# Shaping a nanobody against a lupin HMA domain

A phenylalanine sits on a helix of this target, an HMA domain-containing protein from Lupinus, with lysines and an arginine nearby and a strand running alongside. The binder is a nanobody (VHH), and both chains are numbered sequentially rather than by an antibody scheme.

Target sequence: MKLKIVIKVAMHCPKCRTKAFQIVASANGVTSVGLEGEEKDKVIVIGDGVDPVKLVNCLRKKVGKSDIITLAEAK

Starting nanobody: QVQLVESGGGLVQSGDSLRLSCTASGRIDSSYVMGWYRQAPGKRRELVADIIYNGTALYADSVKGRFTISRDNTKDTVYLQMNSLKPEDTAVYYCNAVNHRTDRWYWGKGTQVTVSS

Structure prediction before any mutation:
């Protein structure tokens, strides 16, 4: 199932953002990554067979506070 | 140690295209996030685009749809294709490599891009 996941991530520096990007972009099934929000604190993930819980847990462990904002089937 | 050398900058007119290249002296394997940053006078250095080994990329909003980052893993080279250039794209562009295993950051010396109206 192809999903679109929006995750709010506490990323206050270029190192934090780069780490978050690497984690998300390397995750199994991810095909697209973007940043949104006025604070650039929302990571947009599109992929097929992505495990959102594993992804959020990895972000929490290696980057900072992370919460799933939306989770929807992508077209 | 990784050394990065940028090329392809120059003076162009609004609406033109440029292609920047950055070649690494060492092997840039899957441990590296490659990227382009830019800094205009009086402003902070800002992300333009990042790319991982498998080709997944991330773009700043200001360049989405106009710029494309790519990497040739056989040549240890990363590219930035810049289309529809605007005067606000004027900056020094820096190549960046980040080893995500060691968290070491490497920077090129930069290449100037100037876009006249």
């Amino acid at each position: 199932m192809k999903l679109k996941i929006v995750i709010k991530v506490a990323m206050h520096c270029p190192k934090c953002r780069t780490k978050a990007f690497q984690i998300v972009a390397s995750a199994n099934g991810v095909t697209s990554v973007g940043l949104e929000g006025e604070e650039k604190d929302k990571v947009i993930v599109i992929g097929d067979g992505v495990d959102p819980v594993k992804l959020v847990n990895c972000l929490r462990k290696k980057v900072g506070k992370s919460d799933i904002i939306t989770l929807a089937e992508a077209k | 140690q990784v050394q990065l050398v940028e090329s392809g900058g120059g003076l162009v007119q609004s609406g033109d295209s440029l292609r920047l290249s950055c070649t690494a002296s060492g092997r840039i394997d899957s441990s590296y996030v490659m990227g382009w940053y830019r800094q205009a006078p009086g402003k902070r250095r800002e992300l333009v685009a990042d790319i991982i080994y498998n080709g997944t990329a991330l773009y700043a909003d200001s360049v989405k749809g106009r710029f494309t980052i790519s990497r040739d893993n056989t040549k240890d080279t990363v590219y930035l294709q810049m289309n529809s250039l605007k005067p606000e794209d004027t900056a020094v562009y820096y190549c960046n490599a980040v080893n995500h295993r060691t968290d070491r950051w490497y920077w090129g010396k930069g290449t100037q891009v100037t876009v006249s109206s």

All structures and outcomes here are computed, and none has been tested by experiment.

In the starting model, that phenylalanine, Phe21, is surrounded by the binder's Val33 from CDR1 and Asp50, Ile52 and Leu58 from CDR2. Target Arg17 meets Asp50 and the framework residues Tyr37 and Leu47, while the binder's Asp61 pairs with target Lys40. CDR3 lies along the helix, from Lys15 to Gln22. Each step is compared with the current lead, the best design up to that point, beginning with the starting nanobody.

## 1. I52R/V98L

The I52R/V98L variant is likely to bind the target far less avidly than the current lead. In the lead, Ile52 of CDR2 rests on target Phe21 and Ala25, and Val98 of CDR3 on target Thr18. The variant yields no reliable bound structure. A long, charged arginine seems ill suited to that nonpolar patch, but leucine also adds bulk at 98, and the effects cannot be separated.

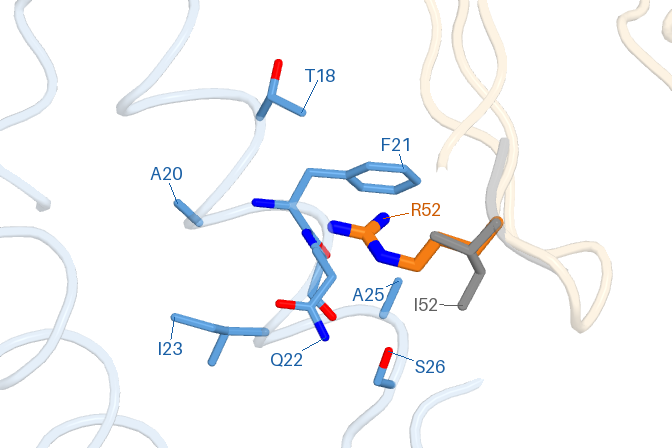
I52R laid onto the earlier design's pose near target Phe21, Gln22 and Ala25, with the old side chain gray, the new one orange and target residues blue. These views use one predicted model apiece and draw its polar contacts as dashes; a bond that most other predictions lack is treated as absent in the text.

## 2. T56F

The T56F variant shows much poorer predicted binding. The binder's Thr56, in CDR2, touches target Ala25, and with phenylalanine there the complex cannot be modelled with confidence. A rigid aromatic ring may be too large for the space beside the helix.

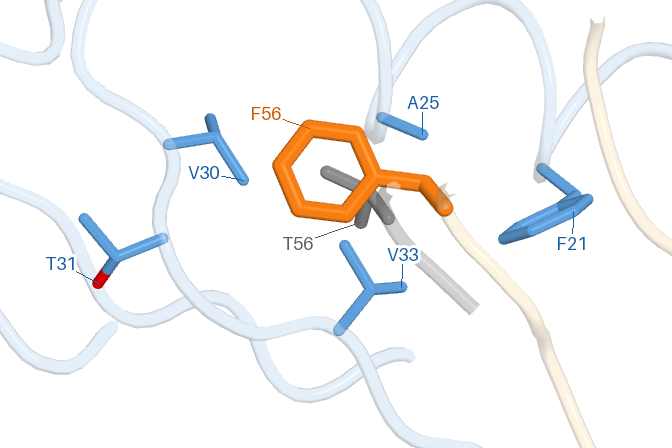
T56F with target Phe21, Ala25, Val30, Thr31 and Val33.

## 3. W105L

W105L is predicted to give a looser binder than the current lead. Trp105 in CDR3 spreads over target Pro14, Lys15 and Thr18, whereas leucine reaches only Lys15. Elsewhere, the binder's Ile52 picks up target Gln22, and its Asp103 gains a backbone hydrogen bond with Lys15. These additions apparently fail to make up for the lost coverage.

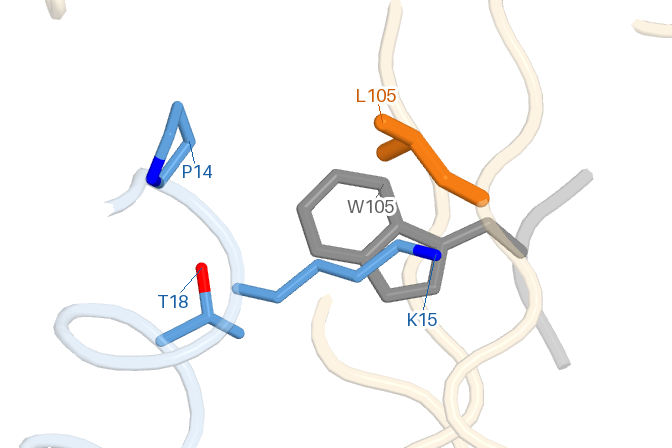
W105L with target Pro14, Lys15 and Thr18.

## 4. D50Y/A57G

Predicted binding with D50Y/A57G worsens sharply, and no dependable pose emerges. In the lead's CDR2, Asp50 forms a salt bridge with target Arg17 and lies against Phe21, while Ala57 only grazes target Phe21 and Val33. Tyrosine removes the negative charge and adds a ring, and glycine makes the backbone more flexible. Either could contribute.

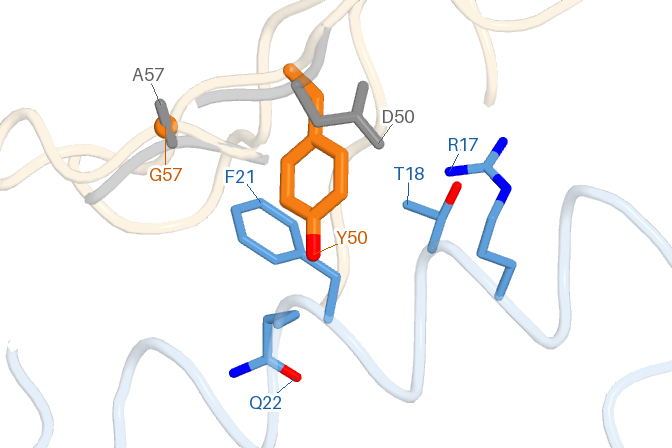
D50Y/A57G laid onto the earlier design's pose, with target Arg17, Thr18, Phe21 and Gln22.

## 5. D50I

With D50I in place, predicted binding falls steeply, again without a trustworthy pose. This time the binder's Asp50 changes alone. Isoleucine could in principle pack against target Phe21, but it offers nothing to the charge of Arg17, which suggests that the salt bridge matters more here than extra nonpolar surface.

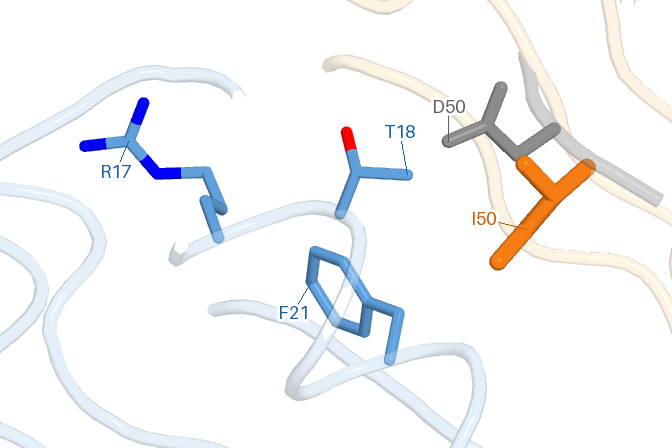
D50I with target Arg17, Thr18 and Phe21.

## 6. I52L/L58V

The I52L/L58V variant is expected to bind far less avidly than the current lead. The binder's Leu58 bridges target Phe21 on the helix and Val33, Gly34 and Leu35 on the strand, while Ile52 covers Phe21 and Ala25. Valine shortens the first side chain, and leucine moves the branch point of the second. Both remain hydrophobic, yet the pose becomes uncertain, so shape probably matters at one or both positions.

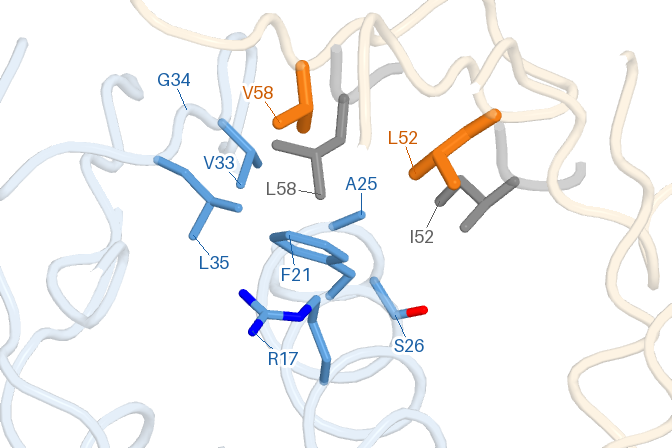
I52L/L58V with target Phe21, Ala25, Val33, Gly34 and Leu35.

## 7. L58H

The L58H variant shows far poorer binding in the prediction and has no convincing placement on the target. Histidine is flat and partly polar, and it plausibly cannot fill the space between target Phe21 and the strand as the binder's Leu58 does.

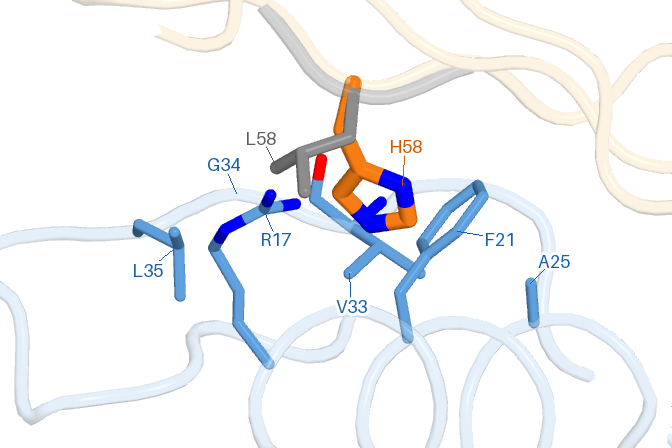
L58H laid onto the earlier design's pose, with target Phe21, Val33, Gly34 and Leu35.

## 8. T56I

T56I is predicted to make a tighter binder, and it becomes the current lead. Where threonine touches only target Ala25, isoleucine also reaches Val30 in a loop and Thr31 and Val33 on the strand. Nearby, the binder's Asn54 gains a hydrogen bond to the backbone of Ala25. Isoleucine keeps threonine's branching close to the backbone while trading the hydroxyl for hydrocarbon, which seems to fill this patch without the bulk of phenylalanine.

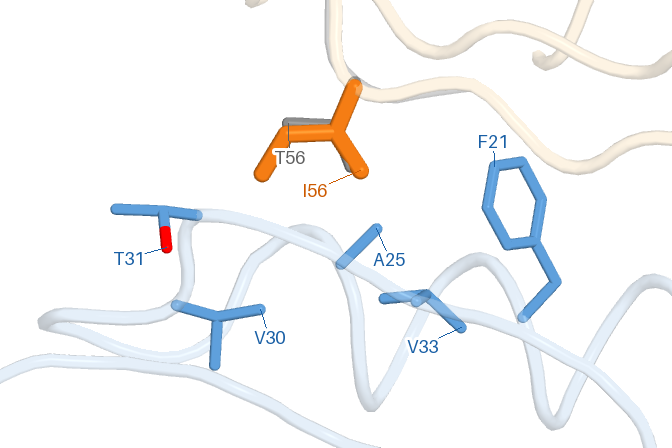
T56I with target Ala25, Val30, Thr31 and Val33.

## 9. A57M/W105M

Binding with A57M/W105M is predicted to worsen greatly. Met57, like alanine, merely brushes target Phe21 and Val33. Met105 keeps tryptophan's contacts with target Pro14 and Lys15 but gives up Thr18. The binder's Tyr37 now touches Pro14, and its Asp103 gains the backbone hydrogen bond with Lys15. These modest shifts do not explain so large a drop.

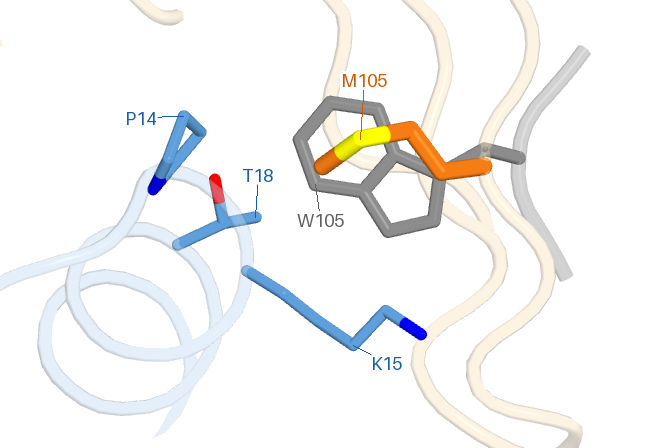
W105M with target Pro14, Lys15 and Thr18.

## 10. I56L/W105L

With I56L/W105L in place, expected binding falls a long way. Leu56 holds target Val30, Thr31 and Val33 but leaves Ala25. The binder's Asn54 loses its hydrogen bond to Ala25, and its Leu58 slips off target Val33. Leu105 again touches only Lys15, and the Asp103 backbone bond appears as before. W105L alone costs less in step 3, though on an earlier lead, hinting that leucine at 56 adds to the penalty.

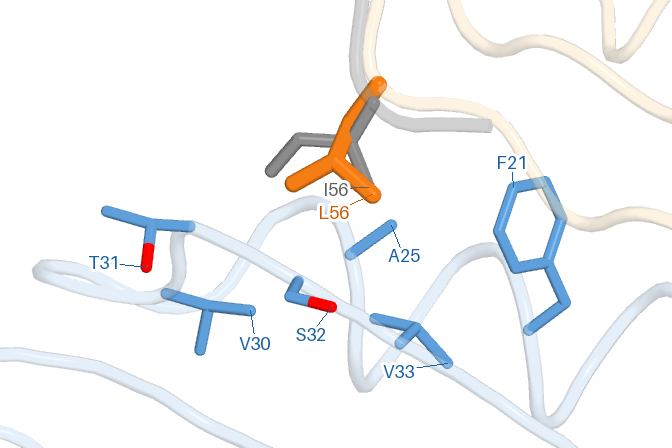
I56L with target Ala25, Val30, Thr31 and Val33.

## 11. L58Y/H100L

The L58Y/H100L variant is likely to bind much less avidly than the current lead, and its pose is unresolved. Tyrosine puts a large ring where the binder's Leu58 fits against target Phe21 and the strand. Leucine replaces His100 of CDR3, which lies on the polar target Gln22. Crowding at 58 would agree with step 7, but the swap at 100 may share the cost.

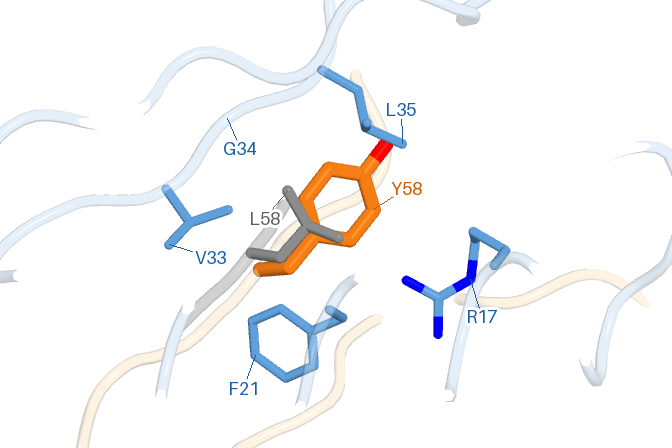
L58Y with target Phe21, Val33, Gly34 and Leu35.

## 12. L58D

The L58D variant shows much weaker computed binding, with no credible bound structure. Aspartate branches like leucine but is charged. Burying it against target Phe21 and Leu35 would mean shedding water, probably with little in return.

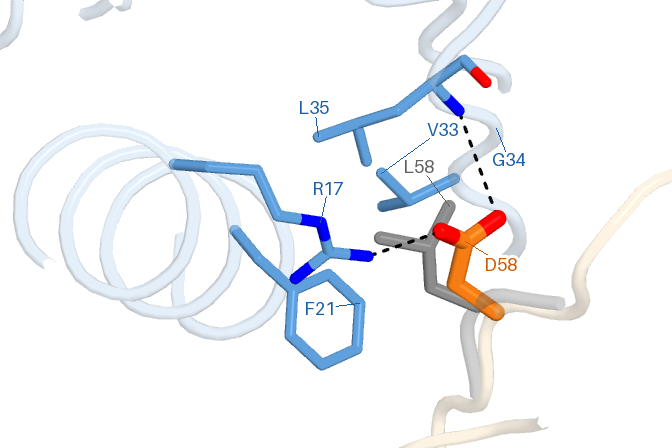
L58D with target Arg17, Phe21, Val33, Gly34 and Leu35.

## 13. D50T/A57V

D50T/A57V is modelled as a far looser binder than the current lead. Thr50 still lies against target Phe21, but the salt bridge to Arg17 is gone. The binder's Tyr37 also loses its hydrogen bond to Arg17, and Leu47 no longer packs against it. Val57 stays as marginal as alanine. Although two swaps are involved, the pattern suggests that Asp50 holds the arginine where the framework can reach it.

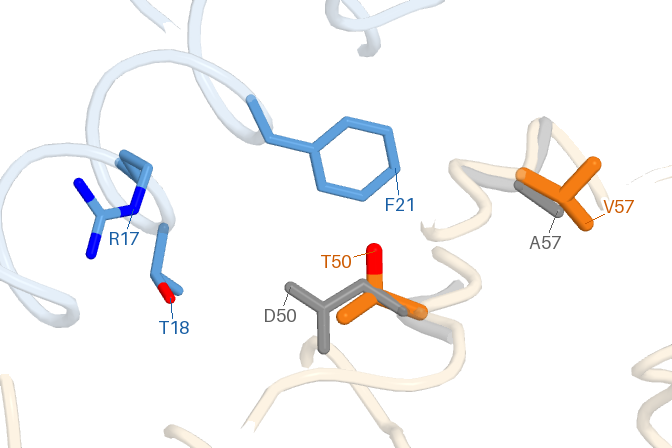
D50T/A57V with target Arg17, Thr18 and Phe21.

## 14. V98M/W105E

Predicted binding with V98M/W105E improves, and both swaps join T56I in the current lead. Met98 keeps valine's contact with target Thr18 and extends to Lys15. Glu105 touches only Lys15, giving up Pro14 and Thr18. The binder's His100 gains a hydrogen bond to target Gln22, Ile52 packs against the same residue, and Asp103 makes its backbone bond with Lys15.

Methionine may make up for some of tryptophan's coverage, and an acid should suit this lysine-rich stretch, although Glu105 forms no modelled salt bridge. Neither swap is tested alone, so the gain belongs to the pair.

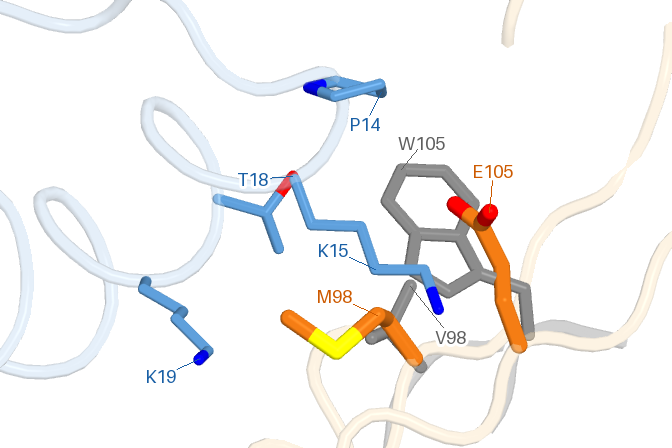
V98M/W105E with target Pro14, Lys15, Thr18 and Lys19.

## 15. L58E

With L58E in place, predicted binding drops heavily. Glutamate keeps leucine's contact with target Phe21 but loses Gly34 and Leu35. The binder's Tyr37, Leu47 and Asp50 all lose their hold on target Arg17 as well. A charge at 58 thus seems to unsettle the neighbouring polar contacts along with the local packing.

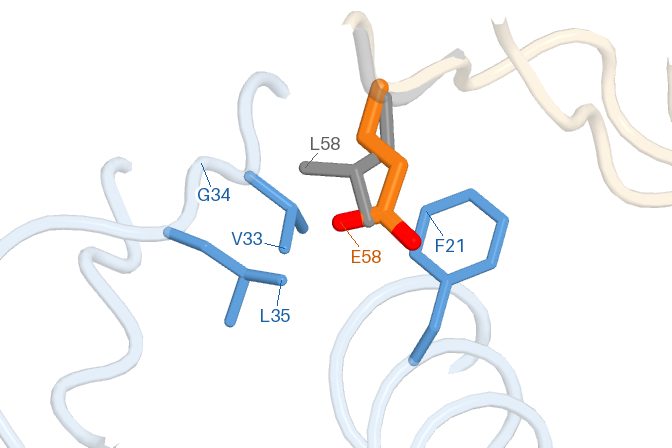
L58E with target Phe21, Val33, Gly34 and Leu35.

## 16. N54P

The N54P variant is expected to bind far less avidly than the current lead. Asn54 in CDR2 hydrogen-bonds to the backbone of target Ala25, whereas proline makes no lasting contact. The binder's Tyr53 moves onto Ala25 and Ser26, hydrogen-bonding to the latter, but Ile52 leaves both, and the salt bridge from Asp50 to target Arg17 breaks. Proline cannot donate a hydrogen bond and restricts the backbone, so it probably reshapes the loop.

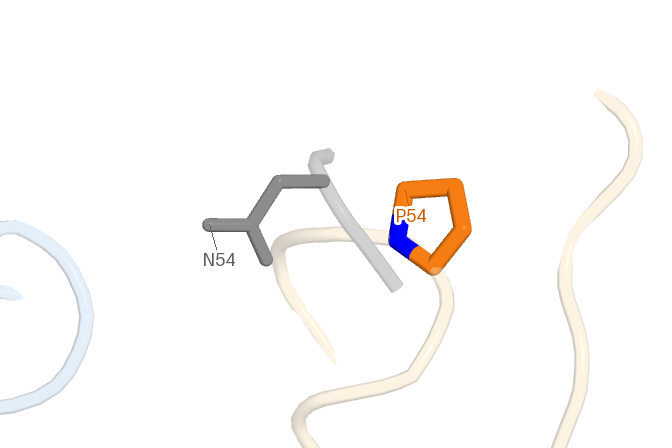
N54P with the old binder laid onto the new pose and no target residue close enough to be drawn.

## 17. I56K/D103F

The I56K/D103F variant shows poorer predicted binding. Lys56 keeps isoleucine's packing on target Ala25, Val30 and Thr31 and adds a hydrogen bond to the backbone of Val30. In CDR3, Phe103 retains the backbone bond with target Lys15 and lies against Lys15 and Lys19, but aspartate's salt bridge to Lys19 is lost. The binder's His100 trades its hydrogen bond to Gln22 for a backbone one with Lys19. Both swaps make the binder more positive, which may be unfavorable against this basic site.

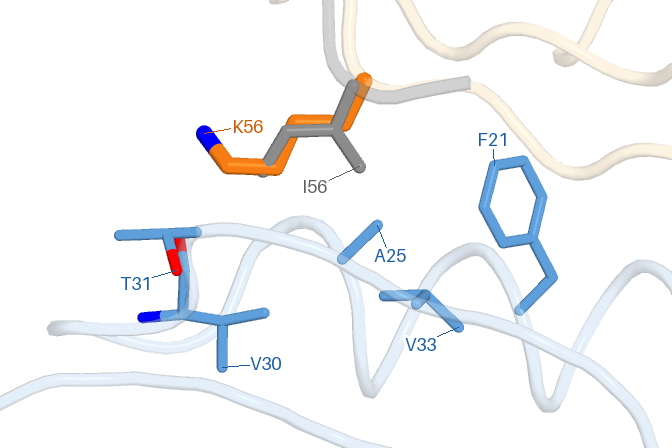
I56K with target Ala25, Val30, Thr31 and Val33.

## 18. V33T/I52L

V33T/I52L is predicted to give a much looser binder, with no well-defined pose. In the lead, the binder's Val33 packs against target Thr18, Phe21 and Gln22, and Ile52 against Phe21, Gln22, Ala25 and Ser26. Threonine brings a hydroxyl into this cluster, and leucine alters its shape. I52L also figures in the large loss at step 6, which makes it a suspect, though it is never isolated.

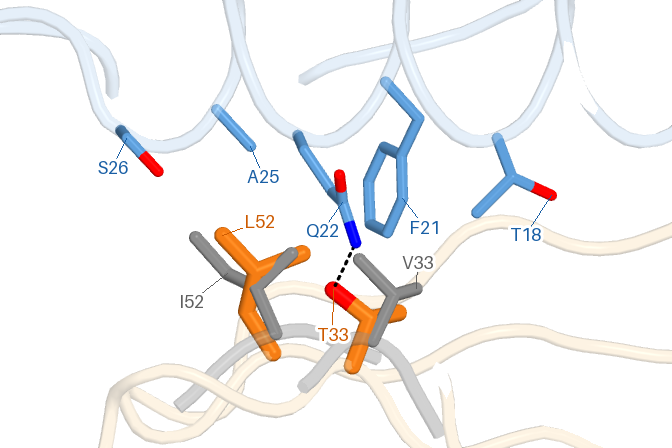
V33T/I52L with target Thr18, Phe21, Gln22, Ala25 and Ser26.

## What this target wants from a binder

The best design comes from step 14 and carries T56I/V98M/W105E. It is predicted to bind far better than the starting nanobody, with a confidently modelled interface.

Final nanobody: QVQLVESGGGLVQSGDSLRLSCTASGRIDSSYVMGWYRQAPGKRRELVADIIYNGIALYADSVKGRFTISRDNTKDTVYLQMNSLKPEDTAVYYCNAMNHRTDREYWGKGTQVTVSS

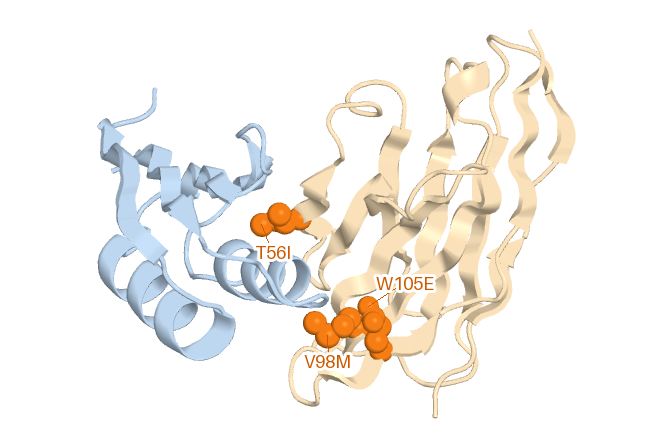
The final complex, with the target pale blue, the binder pale orange and the side chains that differ from the start as orange spheres.

Around target Phe21, the predictions favor closely fitting aliphatic side chains: the binder's Val33, Ile52 and Leu58. The evidence is firmest for Leu58, where histidine, aspartate and glutamate each cause a large predicted loss alone. Positions 33 and 52 change only in pairs. At binder position 56, isoleucine is favored for linking the helix to the adjacent loop and strand, with Asn54 beside it bonding to the backbone of target Ala25.

The target's positive residues appear to want acidic partners, above all Arg17, which is held by the binder's Asp50 with help from Tyr37 and Leu47. The binder's Asp103 pairs with target Lys19, and its Asp61, never varied, with Lys40. In CDR3, the predictions favor Met98 and Glu105 together against target Lys15, with His100 hydrogen-bonding to Gln22.

They argue against removing the acid at binder position 50, placing a ring or a negative charge at 58, and introducing phenylalanine at 56, proline at 54 or leucine at 105. Swaps at 57 add no useful contact, and none appears in a variant predicted to improve.